The target is a predicted thioesterase from Gammaproteobacteria, and the sequence used here may be just one domain of the protein.

Target sequence: MTYVDAISWDMLNPFIMPIKVLEPHTDRLGHTNNTTYLNWMEEVSWRHIDPLGMSWAAHEKLGKAMAITRTEVDYLAASHADDELYIGTWITACDGRLQSSRHFQIFRPADGKTIVRANSHYACIDMKSGKPTRMPKEFVEAHRKAMEAHGLTPAPD

The binder is an 83-residue miniprotein that starts as: DDLDIEIRRDGNTISIYVRRDDGDWVLIFTMYVDDDLFPIIVVKNDGLIARARVYEDDDGDIKVEVTATDDDGKRERKEIRLN

Co-folded model of the target and the binder:
Amino acid sequence: MTYVDAISWDMLNPFIMPIKVLEPHTDRLGHTNNTTYLNWMEEVSWRHIDPLGMSWAAHEKLGKAMAITRTEVDYLAASHADDELYIGTWITACDGRLQSSRHFQIFRPADGKTIVRANSHYACIDMKSGKPTRMPKEFVEAHRKAMEAHGLTPAPD
Amino acid sequence: DDLDIEIRRDGNTISIYVRRDDGDWVLIFTMYVDDDLFPIIVVKNDGLIARARVYEDDDGDIKVEVTATDDDGKRERKEIRLN
């Protein structure tokens, strides 16, 4: 298998999760279902924030979560069963109070193609009421750590 | 003169750092790893390039192999076992 040098991530220092496309991920045309990419985006997001102090246990303790308010997805190329992909993600913005944003890029090293680019936008909510609420310090700190690792500057507290 | 590689593991997450000589460590990327095998991926930061792959050796061990290079052609290699 010949691999292309993949120095084409959108931003510095992505958090990366490997993906293997399996037959159940694909439709009758043999293309990965668009909804499957959304599931991988959710999975990599949890993998990213879990060790930064935003584990599920931390969410339960604090009673707060970052809820998606909008996602924009560009489906740029098809992928197929047996494709080996990487999904990279970055926390790209955080206002230190209520809102944050995340970027995603799904990349196929074998041919150097970006399969998907996406952005998600979040607001902090109270898990009991579902209403917007201020981020706890723990969420702000997790976003700060992620953004600093990406070489980005988060908003001050 | 040489490059150093640090592969820091925290559960199922690894972070790949590279430094020049006795300079500061530069984080190149962080990766979630499991039992799946993956081809070489290349990430560049600050003139440093890290190439990583997840593979299974002849003994059945799952490993992450990292090769780092810089703009001057210096190279270094390191690997860790995942299982």
């Amino acid at each position: 298998m010949t691999y292309v040098d993949a120095i084409s991530w959108d931003m510095l220092n992505p958090f990366i999760m490997p993906i293997k496309v399996l037959e159940p991920h694909t439709d009758r045309l043999g293309h990965t279902n668009n909804t499957t990419y959304l599931n991988w985006m959710e999975e990599v997001s949890w993998r990213h924030i879990d060790p930064l102090g935003m584990s599920w246990a931390a969410h339960e303790k604090l009673g707060k979560a970052m809820a998606i308010t909008r996602t924009e997805v560009d489906y740029l190329a098809a992928s197929h069963a047996d494709d080996e992909l990487y999904i990279g993600t970055w926390i790209t913005a955080c206002d230190g109070r209520l809102q944050s944003s995340r970027h995603f890029q799904i990349f196929r090293p074998a041919d150097g193609k970006t399969i998907v680019r996406a952005n998600s936008h979040y607001a902090c909510i109270d898990m009991k009421s579902g209403k917007p609420t201020r981020m706890p310090k723990e969420f702000v700190e997790a976003h700060r750590k992620a953004m600093e690792a990406h070489g980005l500057t988060p908003a001050p507290d | 003169d040489d490059l150093d590689i640090e592969i820091r593991r925290d559960g199922n997450t690894i972070s790949i750092y590279v430094r020049r000589d006795d300079g500061d460590w530069v984080l190149i990327f962080t990766m979630y790893v499991d039992d799946d095998l993956f081809p070489i991926i290349v990430v560049k930061n600050d003139g440093l390039i890290a190439r990583a792959r997840v593979y299974e050796d002849d003994d059945g061990d799952i490993k992450v192999e990292v090769t780092a290079t810089d703009d001057d052609g210096k190279r270094e290699r390191k690997e860790i076992r995942l299982n």

The site centers on a target strand running from F15 to K20. Around it lie loop residues such as I7, W9, N13 and P14, the strand residue Y86 and the helical residue R47. In the starting design, the binder's third strand pairs with the target's backbone at P14 and I16, while the following loop and fourth strand reach toward Y86 and W9.

All structures and binding effects described here come from computation, and none has been measured. Each step makes substitutions in the parent, meaning the best design so far, and is judged against it.

## Step 1: T13W/I40F

Making T13W/I40F in the binder is expected to hurt binding badly. In the parent, T13 on the second strand only grazes the target's F15 and P51, and I40 on the fourth just brushes P109. The variant cannot be placed reliably on the target. Two bulky rings may be more than these margins can hold, though either could be responsible. The parent stays.

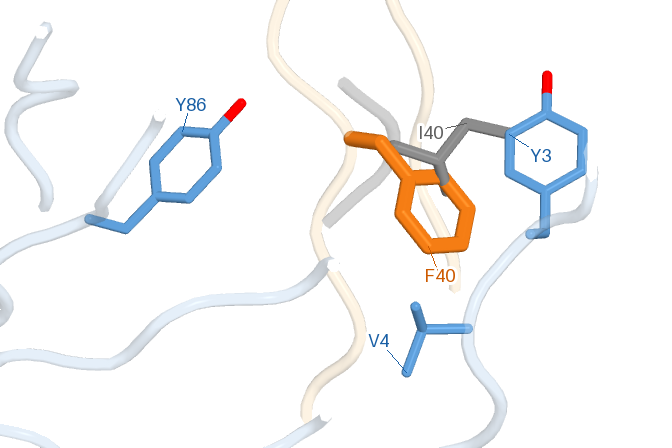
I40F near the target's Y3, V4 and Y86, with the old side chain in gray, the new one in orange and target residues in blue. Here and below, any dashes link polar atoms that lie close in one sampled model; the discussion ignores those that don't recur across predictions.

## Step 2: V43S/N45V

The fourth-strand pair V43S/N45V is expected to hurt, and is dropped. V43 rests against the target's W9, and N45 hydrogen-bonds to the target's N13. Serine offers tryptophan less nonpolar surface, and valine has no side-chain hydrogen-bonding group. Either change might explain why no dependable binding mode emerges.

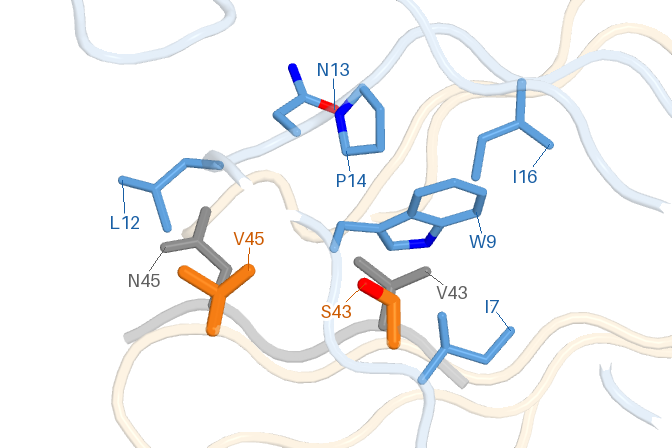
V43S/N45V with the target's W9, L12, N13 and P14.

## Step 3: I28K

I28K is expected to hurt binding, so isoleucine stays. This third-strand residue has only glancing contact with the target's N13 and P14, and the variant's placement is uncertain. The contacts explain little, though isoleucine favors strands and may help keep this one in shape.

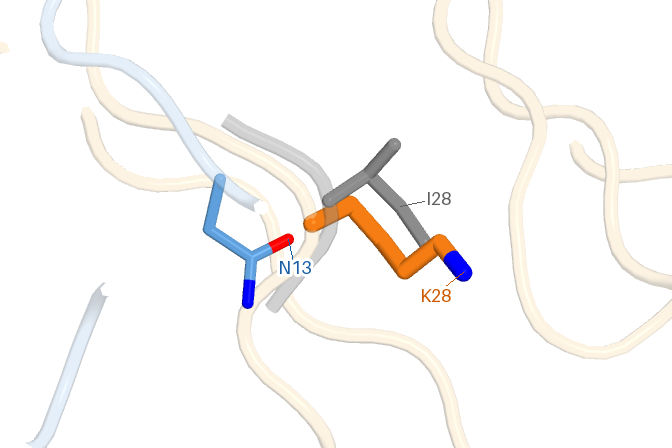
I28K beside the target's N13.

## Step 4: T13Y/I41M

With T13Y/I41M, predicted binding falls and the parent is kept. The binder's T13 is peripheral, but I41 nestles among the target's W9, I16 and Y86. A flexible methionine may fill that hydrophobic patch less firmly than branched isoleucine. With no trustworthy complex and the tyrosine added too, that remains a guess.

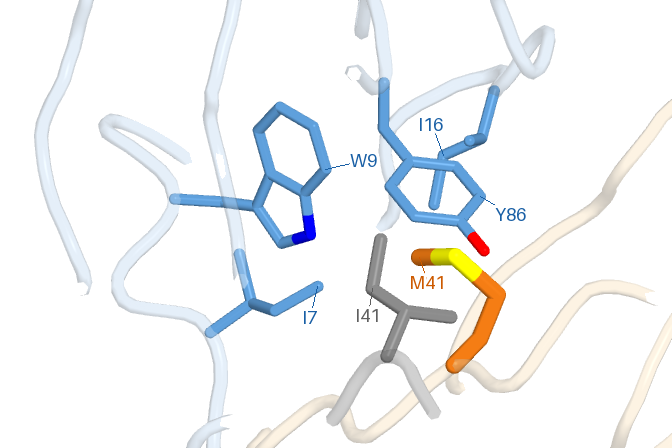
I41M among the target's I7, W9, I16 and Y86.

## Step 5: Y32M

Y32M is expected to hurt a great deal and is set aside. Y32, on the binder's third strand, lies against the target's F15, M17 and R47. It also hydrogen-bonds to R47 and pairs backbone to backbone with I16. Methionine is hydrophobic but lacks both the flat ring and the hydroxyl, and the variant finds no convincing position.

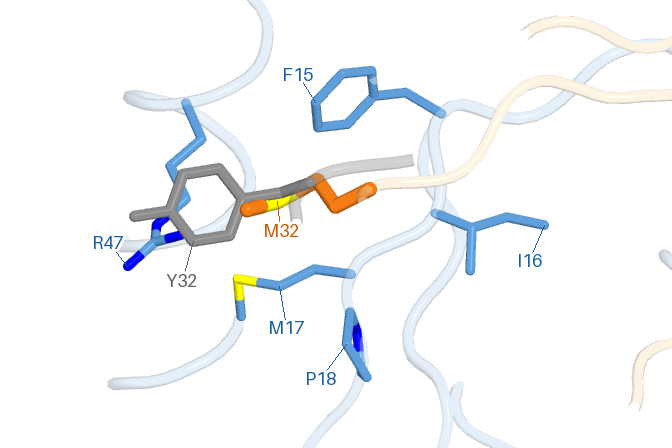
Y32M with the target's F15, I16, M17 and R47.

## Step 6: Y32L

Y32L also carries a large predicted penalty, and the binding mode is again unresolved. Leucine is shorter than tyrosine and entirely nonpolar, so it probably cannot both cover the target's F15 and M17 and engage R47 as tyrosine does. Y32 remains.

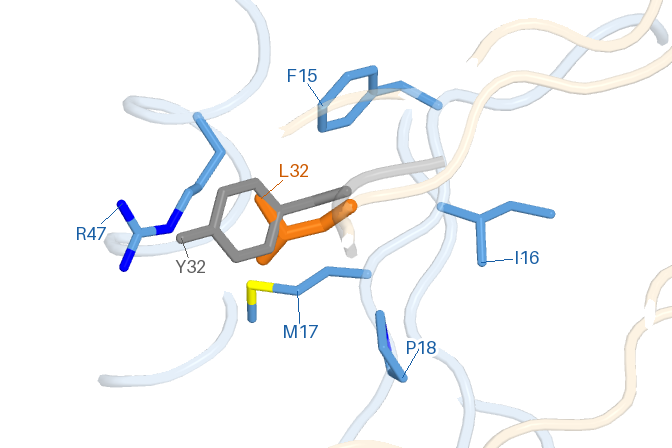
Y32L, laid onto the earlier design's pose, with the target's F15, M17 and R47.

## Step 7: T13V/F29V

Together, T13V/F29V are expected to hurt, and neither is kept. The first swaps the binder's threonine for a nonpolar residue of similar shape near the target's F15. The second removes a third-strand ring that covers the target's P14 and I16. Losing that cover is a plausible cause, but the pair is not separated and the modelled complex is unreliable.

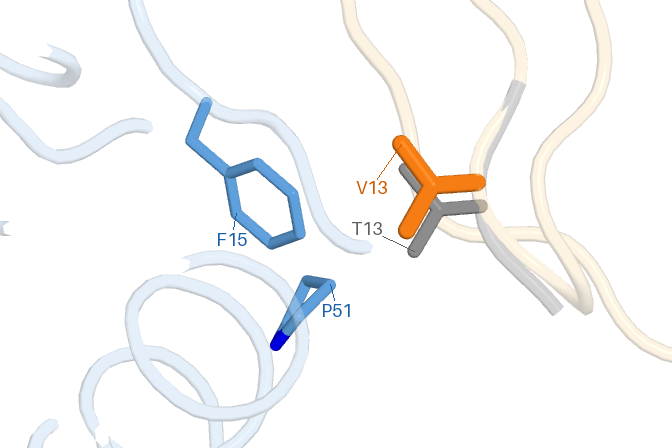
T13V near the target's F15 and P51.

## Step 8: K44V

Predicted binding weakens with K44V, leaving the parent in place. K44, on the binder's fourth strand, hardly reaches the target's L12, and the valine variant has no well-defined position. So faint a contact does not account for the result.

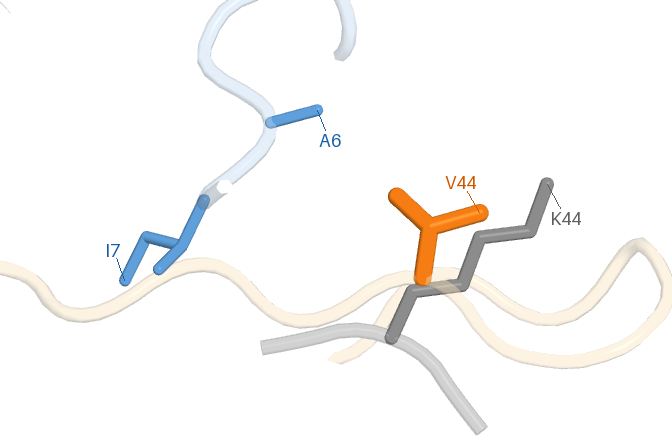
K44V with the target's A6 and I7.

## Step 9: V42Q

V42Q is expected to help, and it becomes the new parent. On the fourth strand, valine sits against the target's D5 and I7, whereas glutamine meets A6 and the whole binder shifts. The binder's M31, L37 and P39 all gain contact with the target's P18. Meanwhile F38 lets go of P18 and Y86, and P39 leaves E84.

A longer, polar side chain may suit this loop, but the benefit could equally come from the new seating around P18.

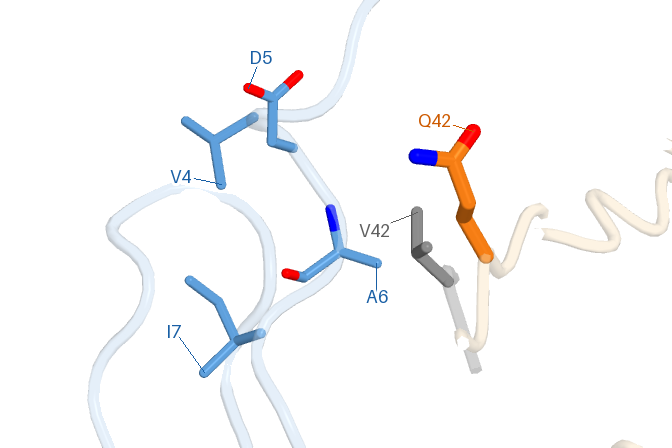
V42Q alongside the target's V4, D5, A6 and I7.

## Step 10: F29H/P39S

The combination F29H/P39S is expected to hurt severely and goes no further. In the parent, F29 leans on the target's I16, and the loop residue P39 touches P18 and Y86. Both replacements are more polar, and serine also gives up proline's rigidity. Either could weaken a hydrophobic contact, and the variant cannot be positioned with confidence.

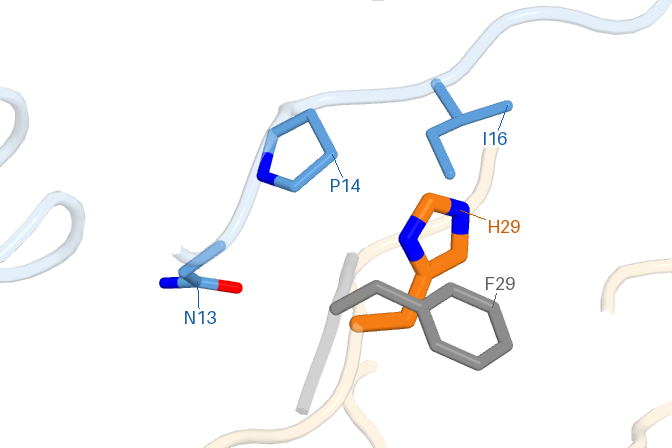
F29H, laid onto the earlier design's pose, with the target's N13, P14 and I16.

## Step 11: Y32I

Y32I brings a steep drop in predicted binding and is discarded. The parent's tyrosine contacts the target's F15, hydrogen-bonds to R47 and keeps its backbone pairing with I16. Isoleucine is a good strand former, yet yields no reliable complex. This suggests that the position needs more than strand preference and hydrophobicity.

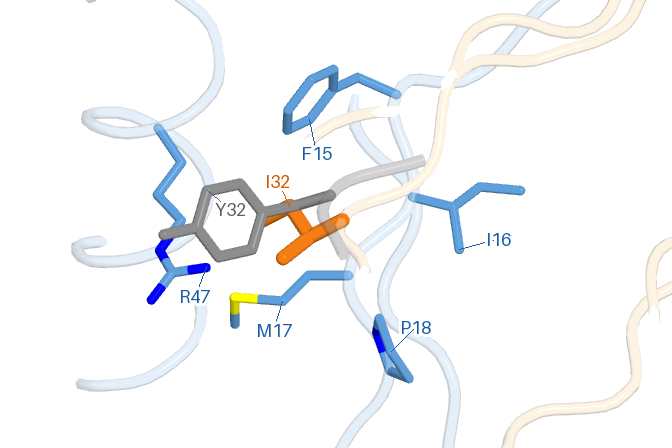
Y32I with the target's F15, I16, M17 and R47.

## Step 12: F29L/Y32L

F29L/Y32L is expected to hurt badly, so the parent stands. Both third-strand rings go at once, one from the target's I16 and the other from F15 and R47, and the binder's placement becomes uncertain. Y32L alone was very costly in an earlier parent, so this says little about F29L.

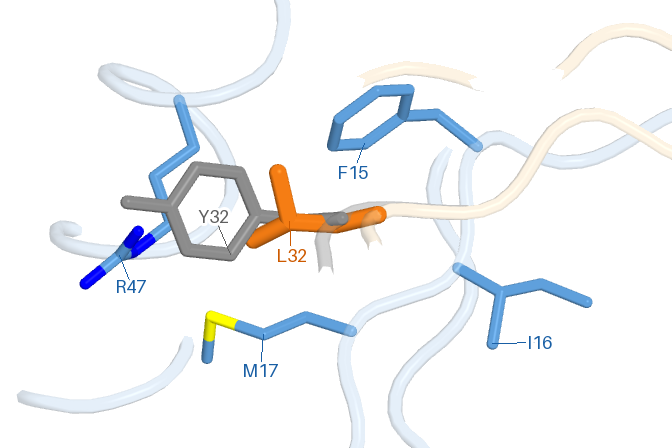
Y32L beside the target's F15, I16, M17 and R47.

## Step 13: L27I/I40T

L27I/I40T is expected to help, and both substitutions are carried forward. At position 27 on the third strand, isoleucine keeps leucine's contact with the target's N13 but loses A149. At position 40, threonine does what isoleucine does in the parent, touching the target's Y3 and making a backbone hydrogen bond to Y86. These contacts offer no clear reason for the gain, and neither substitution can be credited alone.

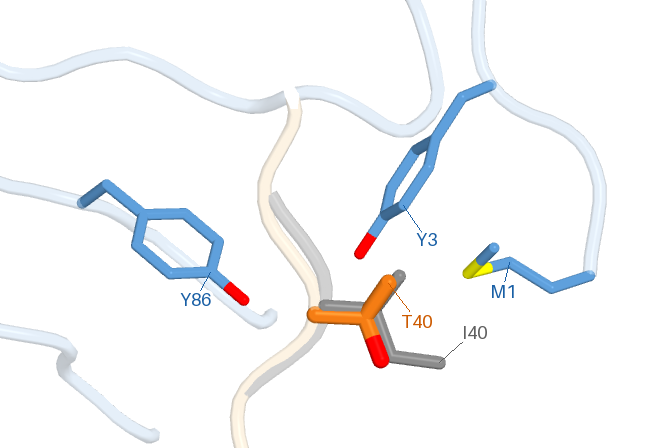
I40T with the target's M1, Y3 and Y86.

## Step 14: T40N

On its own, T40N is expected to help greatly, giving a new parent. Asparagine keeps the backbone hydrogen bond to the target's Y86 and gives up threonine's contact with Y3. No new contact explains the improvement. One possibility is that a compact polar side chain is comfortable at the start of the fourth strand and lets the backbone meet Y86 more easily.

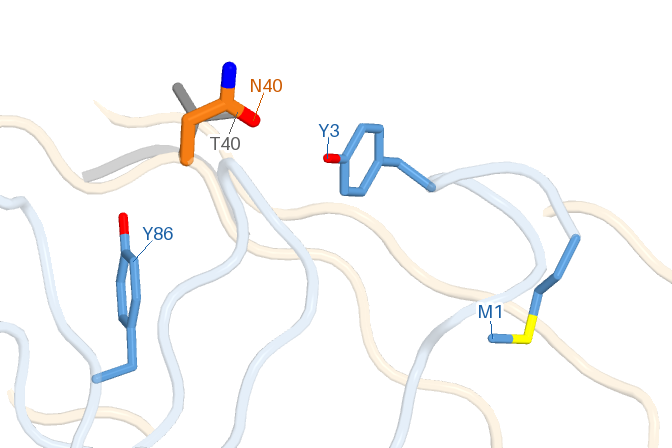
T40N near the target's M1, Y3 and Y86.

## Step 15: K44M/N45F

A large loss in predicted binding follows K44M/N45F, and the pair is dropped. K44 has no steady partner, and methionine merely skims the target's S8. Phenylalanine at 45 touches L12, as asparagine already does in the parent.

Elsewhere, the binder's I41 gains the target's I16, but M31 loses I16 and P18, and V43 loses P14. The added hydrophobic bulk at this edge seems to gain little while disturbing central packing.

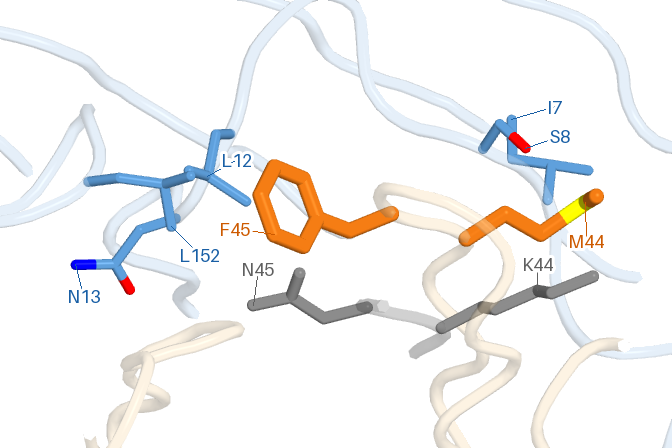
K44M/N45F with the target's I7, S8, L12 and N13.

## Step 16: T30F

T30F is expected to hurt heavily, so threonine stays. T30 is central to the strand pairing, with backbone hydrogen bonds to the target's P14 and I16 and a side chain against F15. The variant has no dependable binding mode. A phenyl ring may crowd F15 and keep the backbones apart.

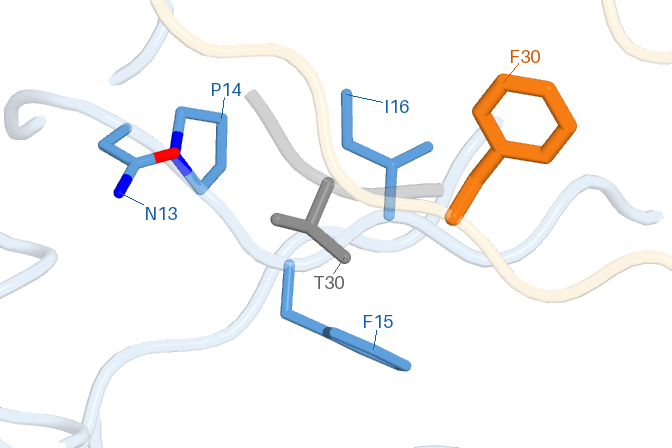
T30F, laid onto the earlier design's pose, with the target's P14, F15 and I16.

## Step 17: F29L/N40M

For F29L/N40M, predicted binding is much poorer, and the parent is retained. Leucine at 29 still touches the target's I16 but loses P14 and a backbone hydrogen bond to N13. Methionine at 40 keeps the backbone bond to Y86 and reaches the target's M1 and Y3.

The binder shifts, so that its I28 backbone bonds to N13, I41 meets I16 and R51 meets Y3. In exchange, I27 leaves N13, M31 leaves P18 and T30 loses its backbone bond with P14. The new contacts apparently cannot offset the frayed strand pairing, whichever substitution causes it.

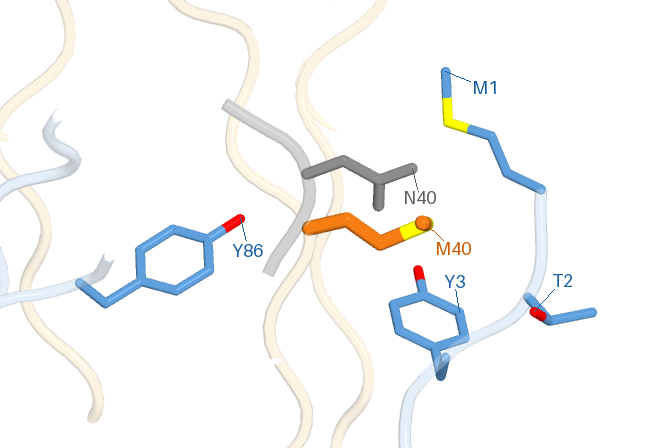
N40M with the target's M1, T2, Y3 and Y86.

## Step 18: Y32L

In the current parent, Y32L is again expected to hurt badly and is not kept. This time the complex can be inspected. Leucine still touches the target's F15, M17 and R47 and pairs with I16, but the hydrogen bond to R47 disappears, as does the binder's L37 contact with I19. Tyrosine's advantage probably lies in its hydroxyl, its broad ring or both, which fits every replacement tried here.

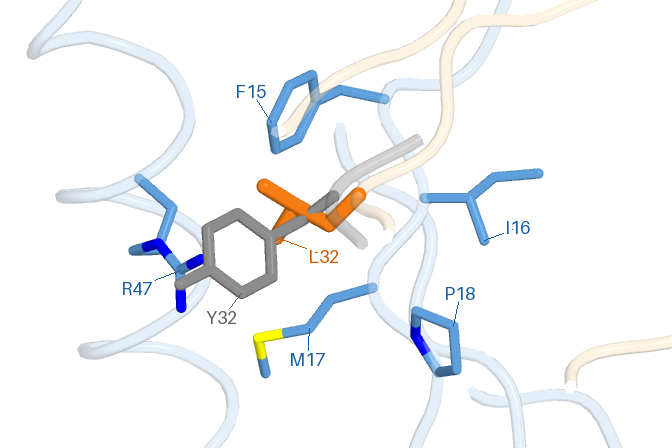
Y32L among the target's F15, I16, M17 and R47.

## Step 19: I27Q

I27Q is expected to help and is adopted. Isoleucine simply rests against the target's N13, while glutamine keeps that contact and adds a hydrogen bond. Amide side chains can both donate and accept hydrogen bonds, which likely makes glutamine the better match for this asparagine.

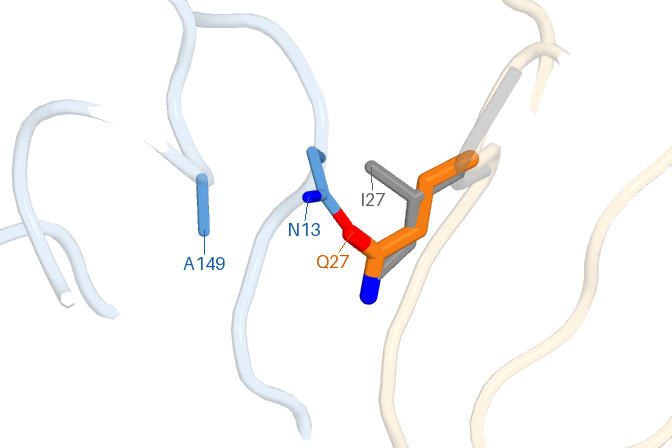
I27Q with the target's N13 and A149.

## What the target wants

The best design overall comes from step 19 and differs from the start by L27Q/I40N/V42Q. Its predicted binding is far better than the starting design's, and its interface is modelled with confidence.

Final sequence: DDLDIEIRRDGNTISIYVRRDDGDWVQIFTMYVDDDLFPNIQVKNDGLIARARVYEDDDGDIKVEVTATDDDGKRERKEIRLN

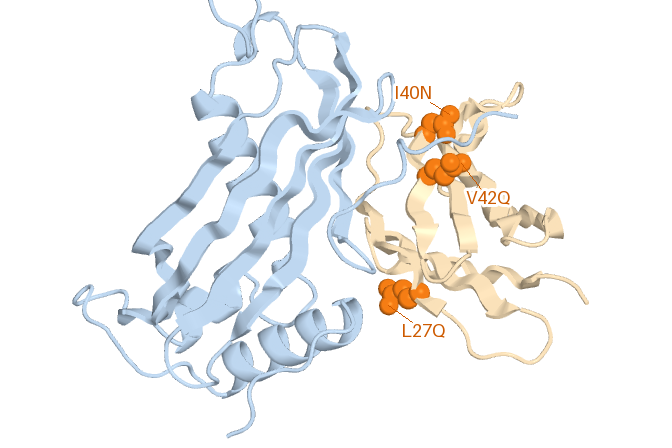
The whole final complex, with the target in pale blue, the binder in pale orange and the side chains that differ from the start as orange spheres.

The predictions favor a binder whose third strand pairs with the target's backbone at P14 and I16. Position 30 does better as a small threonine than as phenylalanine. Position 32 prefers tyrosine against F15, M17 and R47, although its hydrogen bond to R47 is not evident in the final model, so the ring may matter as well as the hydroxyl.

Nonpolar side chains support that pairing. The binder's F29 covers P14 and I16, while M31, L37 and P39 gather around P18. I41 meets Y86 and F107, and V43 meets W9 and P14. None of these was changed alone, so the case for keeping them is less direct.

Around this core, the predictions favor amides: glutamine at 27 to hydrogen-bond with N13, asparagine at 40 where the backbone bonds to Y86, and glutamine at 42, which ends up against I7. They argue against aliphatic replacements for Y32, bulk at 30, lysine at 28 and hydrophobic replacements around 44 and 45. Above all, they discourage gaining peripheral contacts at the expense of the strand pairing and the packing around the target's I16 and P18.